# Side-chain swaps in a nanobody against a DUF4258 protein

The target was a DUF4258 domain-containing protein from a Chloroflexota bacterium.

Target sequence: MRFRKLSRDRVVQVTTAPEEIISAKGERYFAQSRFREKGKEYLLRALVEKTKDKLIVVTVYPTSKVRKYWRGGPK

Starting nanobody: QVQLVESGGGLVQAGGSLRLSCAASGRTSSILSMGWFRQAQGKEREFVATINTILGSTYYTNSVKGRFTISRDDATNTVYLQMNSLKPEDTAIYYCAAIAGSTRPYDTREENFDYWGQGTQVTVSS

Co-folded model of the target and the binder:
Amino acid sequence: MRFRKLSRDRVVQVTTAPEEIISAKGERYFAQSRFREKGKEYLLRALVEKTKDKLIVVTVYPTSKVRKYWRGGPK
Amino acid sequence: QVQLVESGGGLVQAGGSLRLSCAASGRTSSILSMGWFRQAQGKEREFVATINTILGSTYYTNSVKGRFTISRDDATNTVYLQMNSLKPEDTAIYYCAAIAGSTRPYDTREENFDYWGQGTQVTVSS
């Protein structure tokens, strides 16, 4: 699954208004949102790196492995 | 782990201002959100304000909107609460709190905050 099939609107939404943010190693974080396409649920994950001035988008990819990566928030 | 230390509380006249600080130390790169809660005598602890440390977005409880401003200095891992136009109803112990590991863009429910400071007293006299 390649980025060229992702809508620009979904990429902008996940990087600016994600459903969930998860810390990764170092100053990297996953910003992620669930979405549905043709009746199937996916998770769009953006790996971002925080610098002093900005967030840098390292990569964005969808996955069908929603349960593996979705934390559901607290509780 | 993470330690949070509040400072800046005290006694102030109604209409006055105070600035609270919360310094985070320890494994601070895991912190995704910081915020303030308050507890008046005889009441449950209530949400005041939060800031997302990644997105920079802020959220406030209605009773403090326009009067309180939360901000963050990323270099020092310190969050501030600027409290203006203070009212006697703002009298409370103010607690700094943080979410680590994972979070929604903002969260106002105290059970979702992982780390807590010891609190600092704010007393607003009429």
């Amino acid at each position: 699954m390649r980025f060229r099939k992702l809508s620009r609107d979904r990429v902008v939404q996940v990087t600016t208004a994600p459903e969930e943010i998860i810390s990764a190693k170092g100053e990297r974080y996953f910003a992620q949102s669930r979405f549905r396409e043709k009746g199937k649920e996916y998770l769009l994950r953006a790996l971002v790196e925080k610098t002093k001035d900005k967030l840098i988008v390292v990569t964005v990819y969808p996955t069908s492995k929603v349960r593996k990566y979705w934390r559901g928030g607290p509780k | 782990q993470v330690q949070l230390v509040e400072s800046g509380g005290g006694l102030v006249q109604a209409g006055g201002s105070l600035r609270l600080s919360c310094a985070a130390s320890g494994r601070t790169s895991s912190i995704l959100s910081m915020g303030w809660f308050r507890q008046a005598q005889g009441k449950e602890r209530e949400f005041v304000a939060t800031i997302n440390t990644i997105l920079g977005s802020t959220y406030y409880t209605n009773s403090v909107k326009g009067r309180f401003t939360i901000s963050r200095d990323d270099a020092t891992n310190t969050v501030y609460l600027q409290m203006n136009s203070l009212k006697p109803e703002d009298t409370a112990i103010y607690y700094c709190a943080a979410i680590a590991g994972s979070t929604r863009p903002y969260d106002t429910r105290e059970e979702n905050f992982d780390y807590w400071g010891q609190g600092t007293q704010v007393t607003v006299s009429s």

The site centred on the target strand carrying I21, I22 and S23. Target P18, I21, Y29, A31 and L55 offered a largely hydrophobic patch, and W70 to K75 formed a terminal loop. Numbering is sequential along each chain and follows no antibody scheme. All structures and outcomes were computed, not measured, and reflect how a predictive model judged each interface.

## L55F + T103V

In the starting binder, CDR2 residue L55 lay against target P18 and I21, while T103 in CDR3 shared a backbone hydrogen bond with I21. Swapping both was predicted to be deleterious. F55 additionally reached target T15, A31 and L55, and V103 packed against I21. However, binder L32 and G101 each lost a contact with target S23, which may have outweighed the gain.

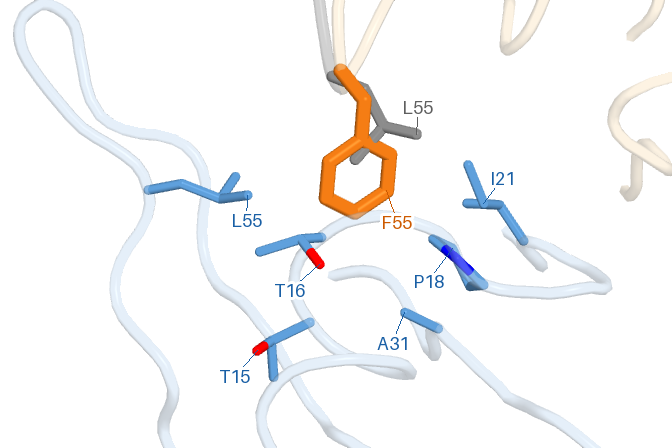
L55F near target P18, I21 and A31, with the old side chain gray, the new one orange and target residues blue. Each close-up shows one of several predicted models, with close polar atoms joined by dashes; some don't hold up in repeat predictions, and the text doesn't count them.

## S30D + D107Y

Binder S30 in CDR1 grazed target S23, and D107 in CDR3 had no consistent partner. This variant came out far behind in the prediction. It could not be placed reliably on the target, so the contacts offered no explanation.

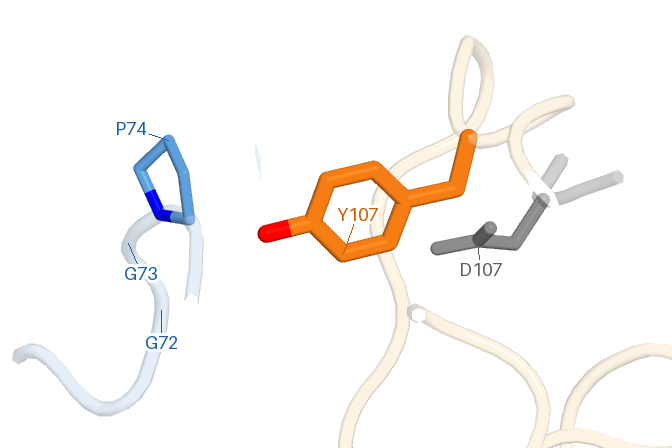
D107Y beside target G72, G73 and P74.

## L55F

Binder L55, resting on target P18 and I21, was next changed alone. The swap was predicted to destabilize the complex. The ring added target A31 and L55, but the same S23 contacts disappeared, and binder I54 left target I21. The bulkier side chain may have shifted its neighbours.

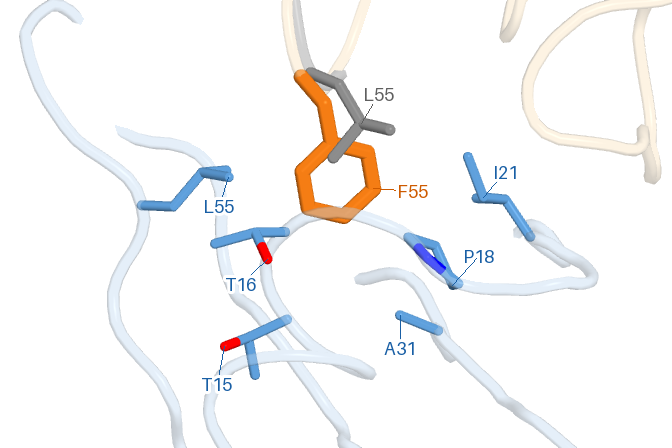
L55F among target P18, I21, A31 and L55.

## D107T

Threonine replaced binder D107, which made no lasting target contact. The change was predicted to be strongly deleterious. No dependable binding arrangement emerged, hinting that this position could matter indirectly, through the shape of CDR3.

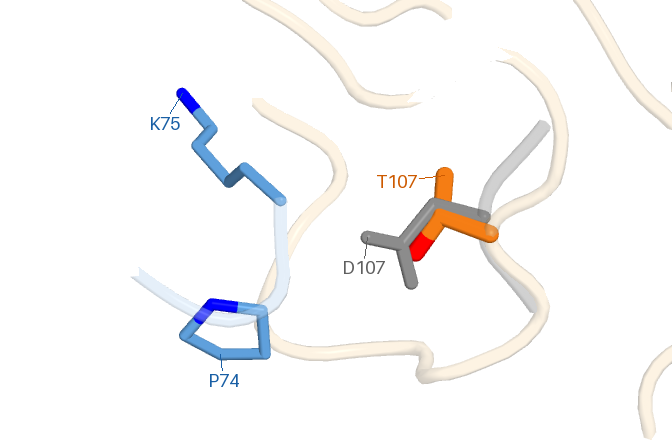
D107T near target P74 and K75.

## S102L + N112P

Within CDR3, S102 sat against target I22 and R71, and N112 brushed target K75. The prediction put the double swap far behind the parent sequence, with its placement uncertain. Leucine's bulk or proline's backbone restriction could have been responsible.

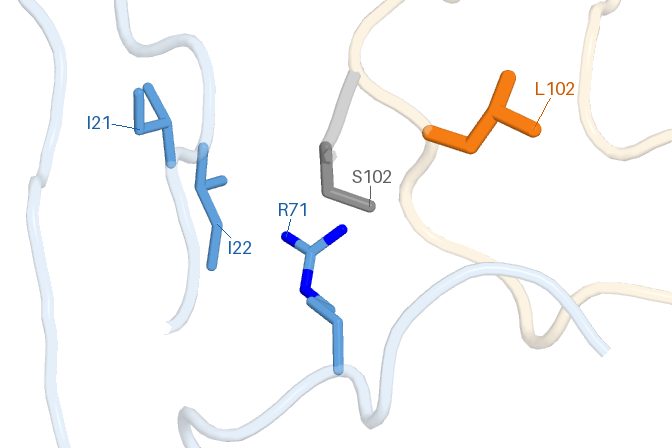
S102L overlaid on the parent pose, with target I21, I22 and R71.

## S102T + P105D

Binder S102 touched target I22 and R71, while P105, also in CDR3, lay on target P18 and E19. Together, these swaps were predicted to be deleterious. T102 kept both partners, but D105 made only glancing contact. Lost proline packing and an acid near target E19 were plausible causes, although neither swap was tested alone.

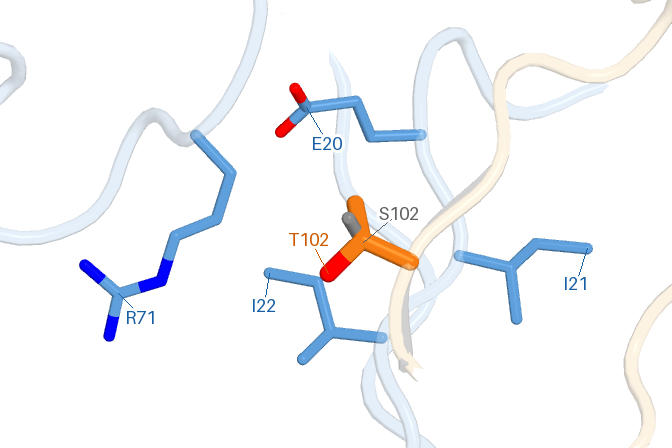
S102T beside target E20, I21, I22 and R71.

## Y106G

Binder Y106 in CDR3 had no stable contact with the target. Replacing it with glycine was predicted to be beneficial, and this variant displaced the starting design as the parent sequence. G106 also lacked a partner, but binder P105 gained target I21 and R104 approached the like-charged target R34. Binder L32 and S102 lost target S23 and R71, respectively. Removing the ring may have let the loop settle differently.

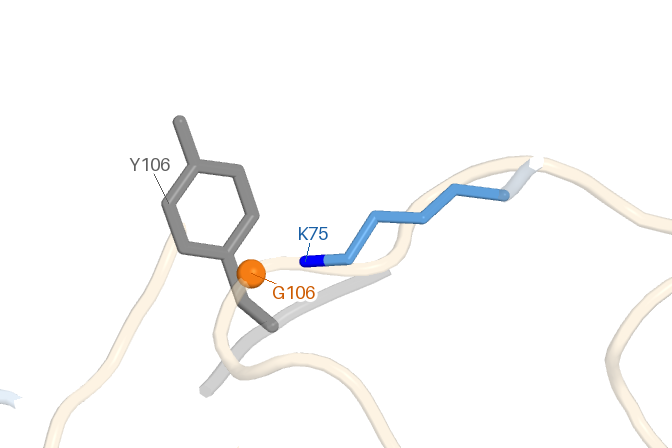
Y106G with target K75.

## T53D + S102P

T53 in CDR2 hydrogen-bonded through its backbone to target K50, and binder S102 contacted target I22. The pair was predicted to destabilize the complex severely, and no reliable pose was found. Proline may have distorted the adjacent backbone pairing, but the aspartate could also have contributed.

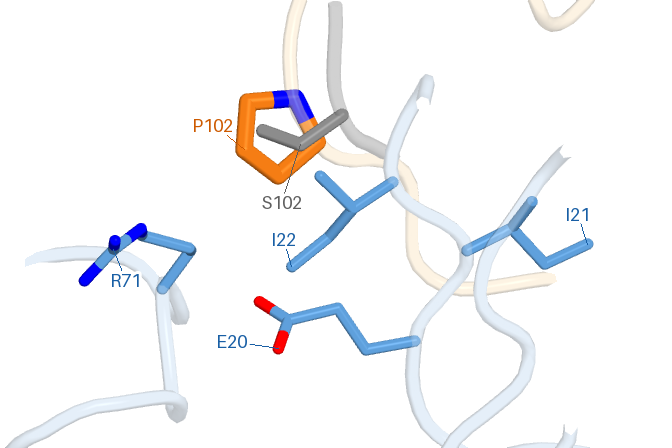
S102P near target E20, I21, I22 and R71.

## I54F

I54 in CDR2 nestled among target I21, Y29 and L55. With phenylalanine there, the variant came out behind in the prediction. The ring kept those partners and added target V48, and binder S102 regained R71, but binder N112 lost its hydrogen bond to the target K75 backbone. Accommodating the ring may have disturbed distant contacts.

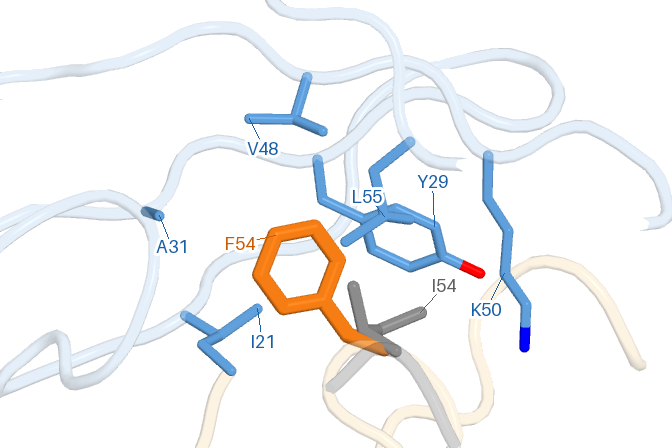
I54F among target I21, Y29, V48 and L55.

## G106K

Binder G106, without a regular partner, became lysine. The swap was predicted to be neutral, and glycine stayed. K106 found no partner either. Binder R104 gained target E20, while S29 and I54 lost contacts. Tolerance of lysine suggested that losing tyrosine had mattered more than gaining glycine's flexibility.

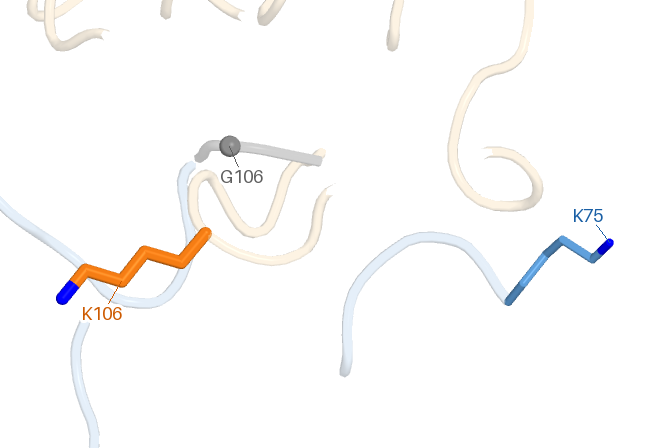
G106K with target K75.

## I54L + G101R

Binder I54 touched target I21, Y29 and L55, and G101 in CDR3 paired with the backbone of target S23. This combination was predicted to be deleterious. L54 added target K50 and R101 preserved the pairing, but binder N112 lost its bond to target K75. The contacts did not single out either swap.

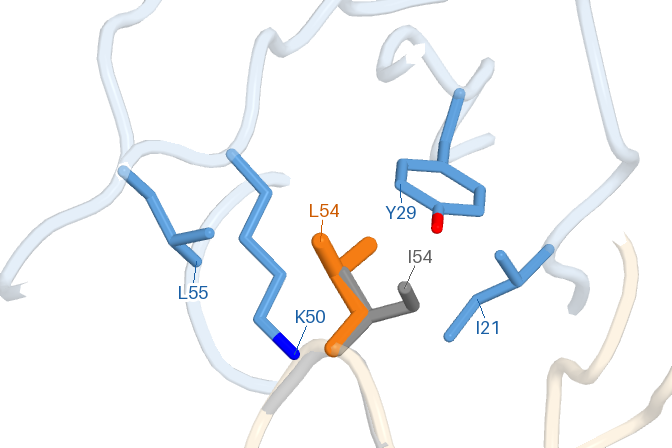
I54L beside target I21, Y29, K50 and L55.

## N112D

Binder N112 leaned on target K75 and hydrogen-bonded to its backbone. Aspartate was predicted to destabilize the complex. D112 held no persistent contact despite the lysine's opposite charge, perhaps because it lacked asparagine's hydrogen-bond donor.

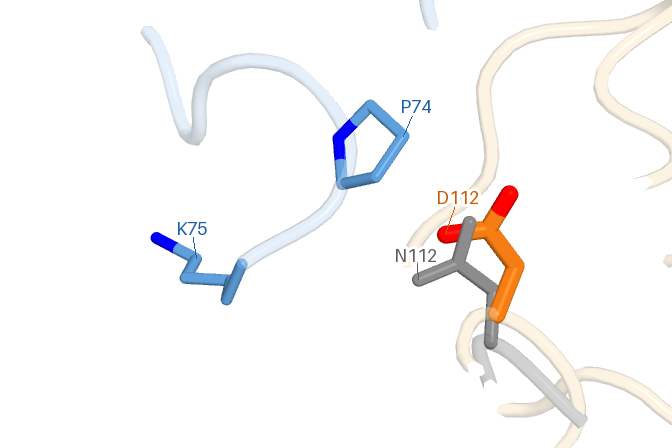
N112D near target P74 and K75.

## L32I

L32 in CDR1 packed against target I21, I22 and Y29. Its isomer came out behind in the prediction. I32 exchanged target I22 for S23, and binder I54 lost target I21. Branching closer to the backbone probably fitted this surface less well.

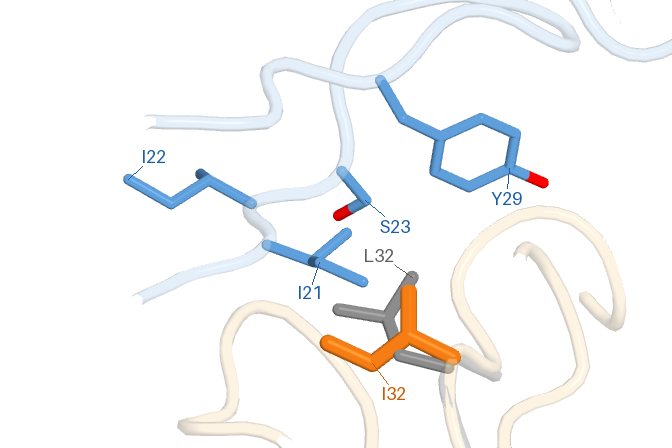
L32I among target I21, I22, S23 and Y29.

## L55F + T103V with G106

These swaps recurred in the parent sequence carrying G106, where binder L55 still touched target P18 and I21, and T103 paired with the I21 backbone. They were predicted to stabilize the complex and were both kept. F55 added target T16, A31 and L55, while V103 packed against I21 and retained the backbone bond. Greater hydrophobic coverage probably helped. Only Y106G distinguished this variant from the first, so the pair's predicted value depended on its background.

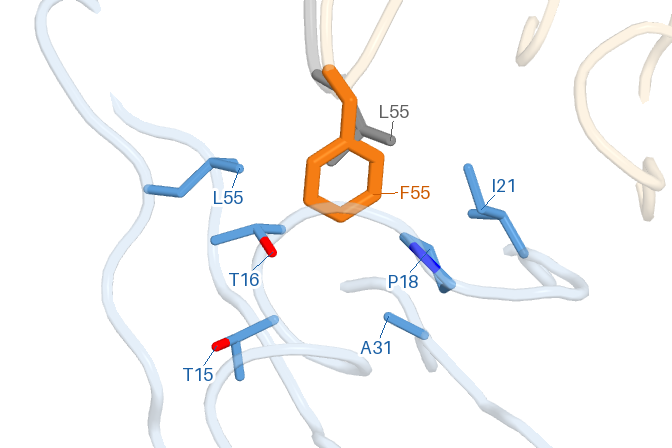
L55F with target T16, P18, I21, A31 and L55.

## S29D + R104S

The backbone of S29 in CDR1 bonded to target Y29. R104 in CDR3 formed a salt bridge with target E19 and touched E20, W70 and G72, though it lay near R34. Changing both was predicted to be deleterious. D29 kept its bond, whereas S104 made only a hydrogen bond to the E19 backbone. Losing arginine's reach and charge was a likely cause, though it was not isolated.

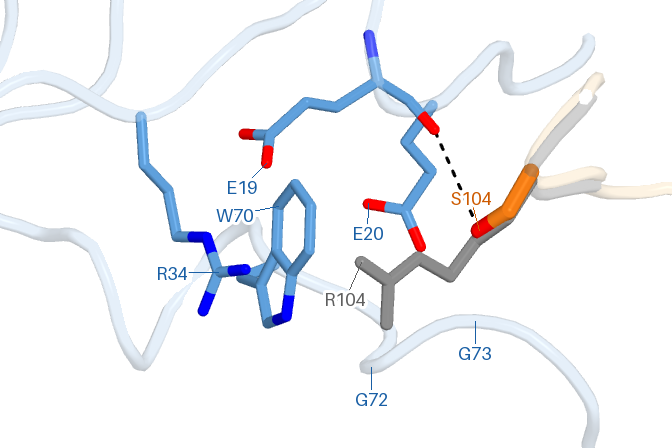
R104S near target E19, E20, R34 and W70.

## D107T with F55, V103 and G106

Binder D107 still lacked a steady partner when threonine was tried again. The variant came out ahead in the prediction and became the parent sequence. T107 packed against target K75, the binder P105 backbone bonded to K75, and binder R109 met target P74 and K75. The intervening swaps had perhaps positioned CDR3 so that a formerly costly change could engage the target's terminal loop.

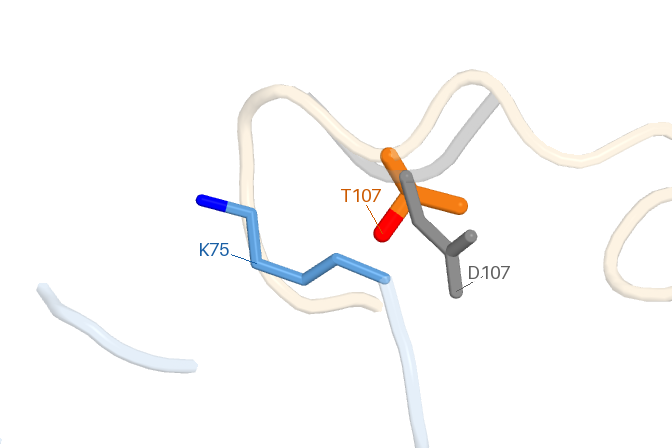
D107T beside target K75.

## L32H + G101L

Binder L32 contacted target I21, I22 and Y29, and G101 paired with target S23. These swaps were predicted to be highly deleterious, leaving no trustworthy pose. A polar ring on a hydrophobic surface, or crowding beside the strand, might have explained this.

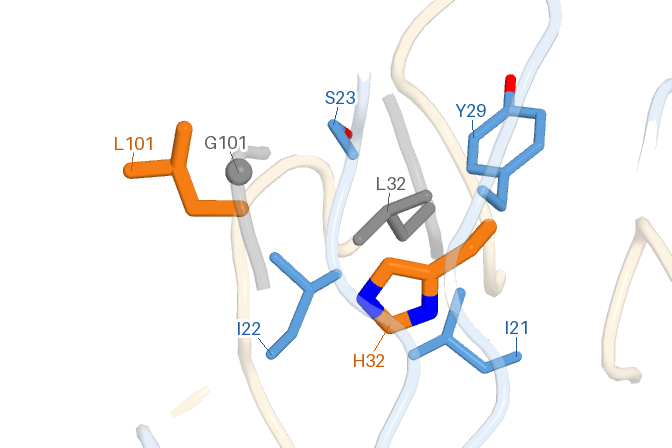
L32H + G101L with target I21, I22, S23 and Y29.

## I54F with F55, V103, G106 and T107

Binder I54 now rested on target Y29 and L55. Phenylalanine fell far behind in the prediction. It gained target I21 and V48, but binder S29 and S30 lost their hydrogen bonds to target Y29 and S23, and F55 lost target A31. Two adjacent rings may have overfilled the patch.

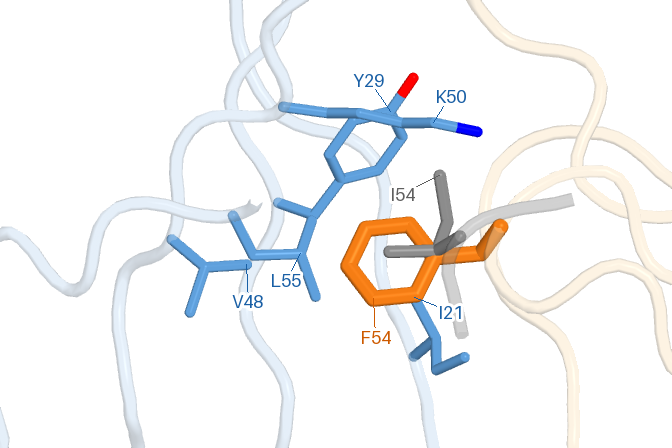
I54F near target I21, Y29, V48 and L55.

## V103S

Binder V103 met target I21 through both backbone and side chain. Serine was predicted to destabilize the complex greatly. The backbone bond survived but the packing vanished, suggesting that nonpolar contact here was important in this background.

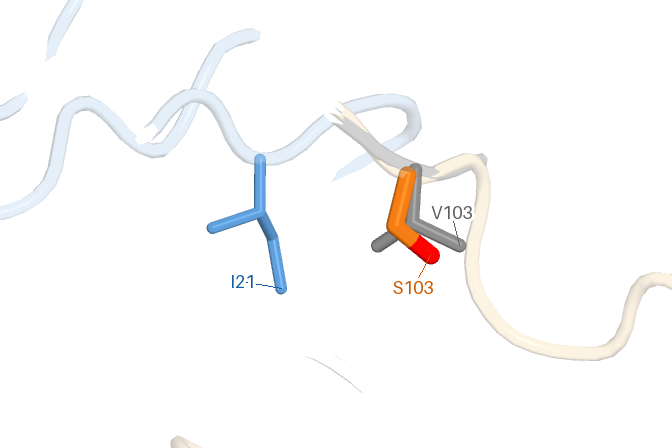
V103S beside target I21.

## What the predictions favor

The best design carried L55F + T103V + Y106G + D107T. It came out far ahead of the start in the prediction, with a confidently modelled interface.

Final sequence: QVQLVESGGGLVQAGGSLRLSCAASGRTSSILSMGWFRQAQGKEREFVATINTIFGSTYYTNSVKGRFTISRDDATNTVYLQMNSLKPEDTAIYYCAAIAGSVRPGTTREENFDYWGQGTQVTVSS

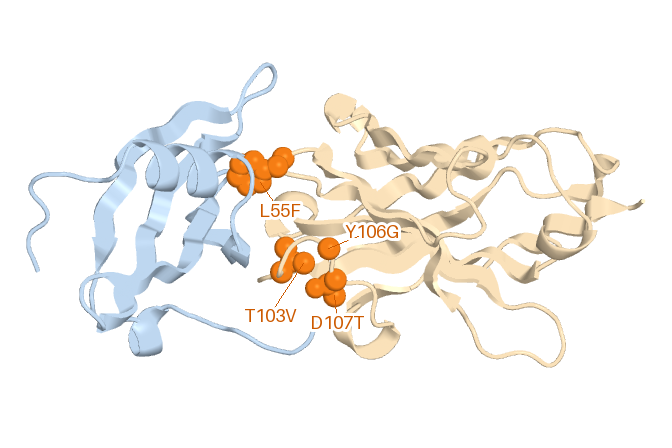
The final complex, with the target pale blue, the binder pale orange and side chains that differ from the start as orange spheres.

The predictions favor a binder that pairs with the target strand at I21 and S23, here through the backbones of V103 and G101, with a small serine between them. Around target I21 and Y29, they favor closely fitted hydrophobic side chains: leucine at binder position 32, isoleucine at 54, and phenylalanine at 55 together with valine at 103. That last pair helped only after Y106 was replaced.

At the target's terminal loop, they favor binder R104, P105, R109 and the amide of N112, with T107 added once the other retained swaps are present. They disfavor phenylalanine at 54, isoleucine at 32, serine at 103 and aspartate at 112. Larger residues at 101 and 102, or proline at 102, also look risky, although these appeared only in double swaps.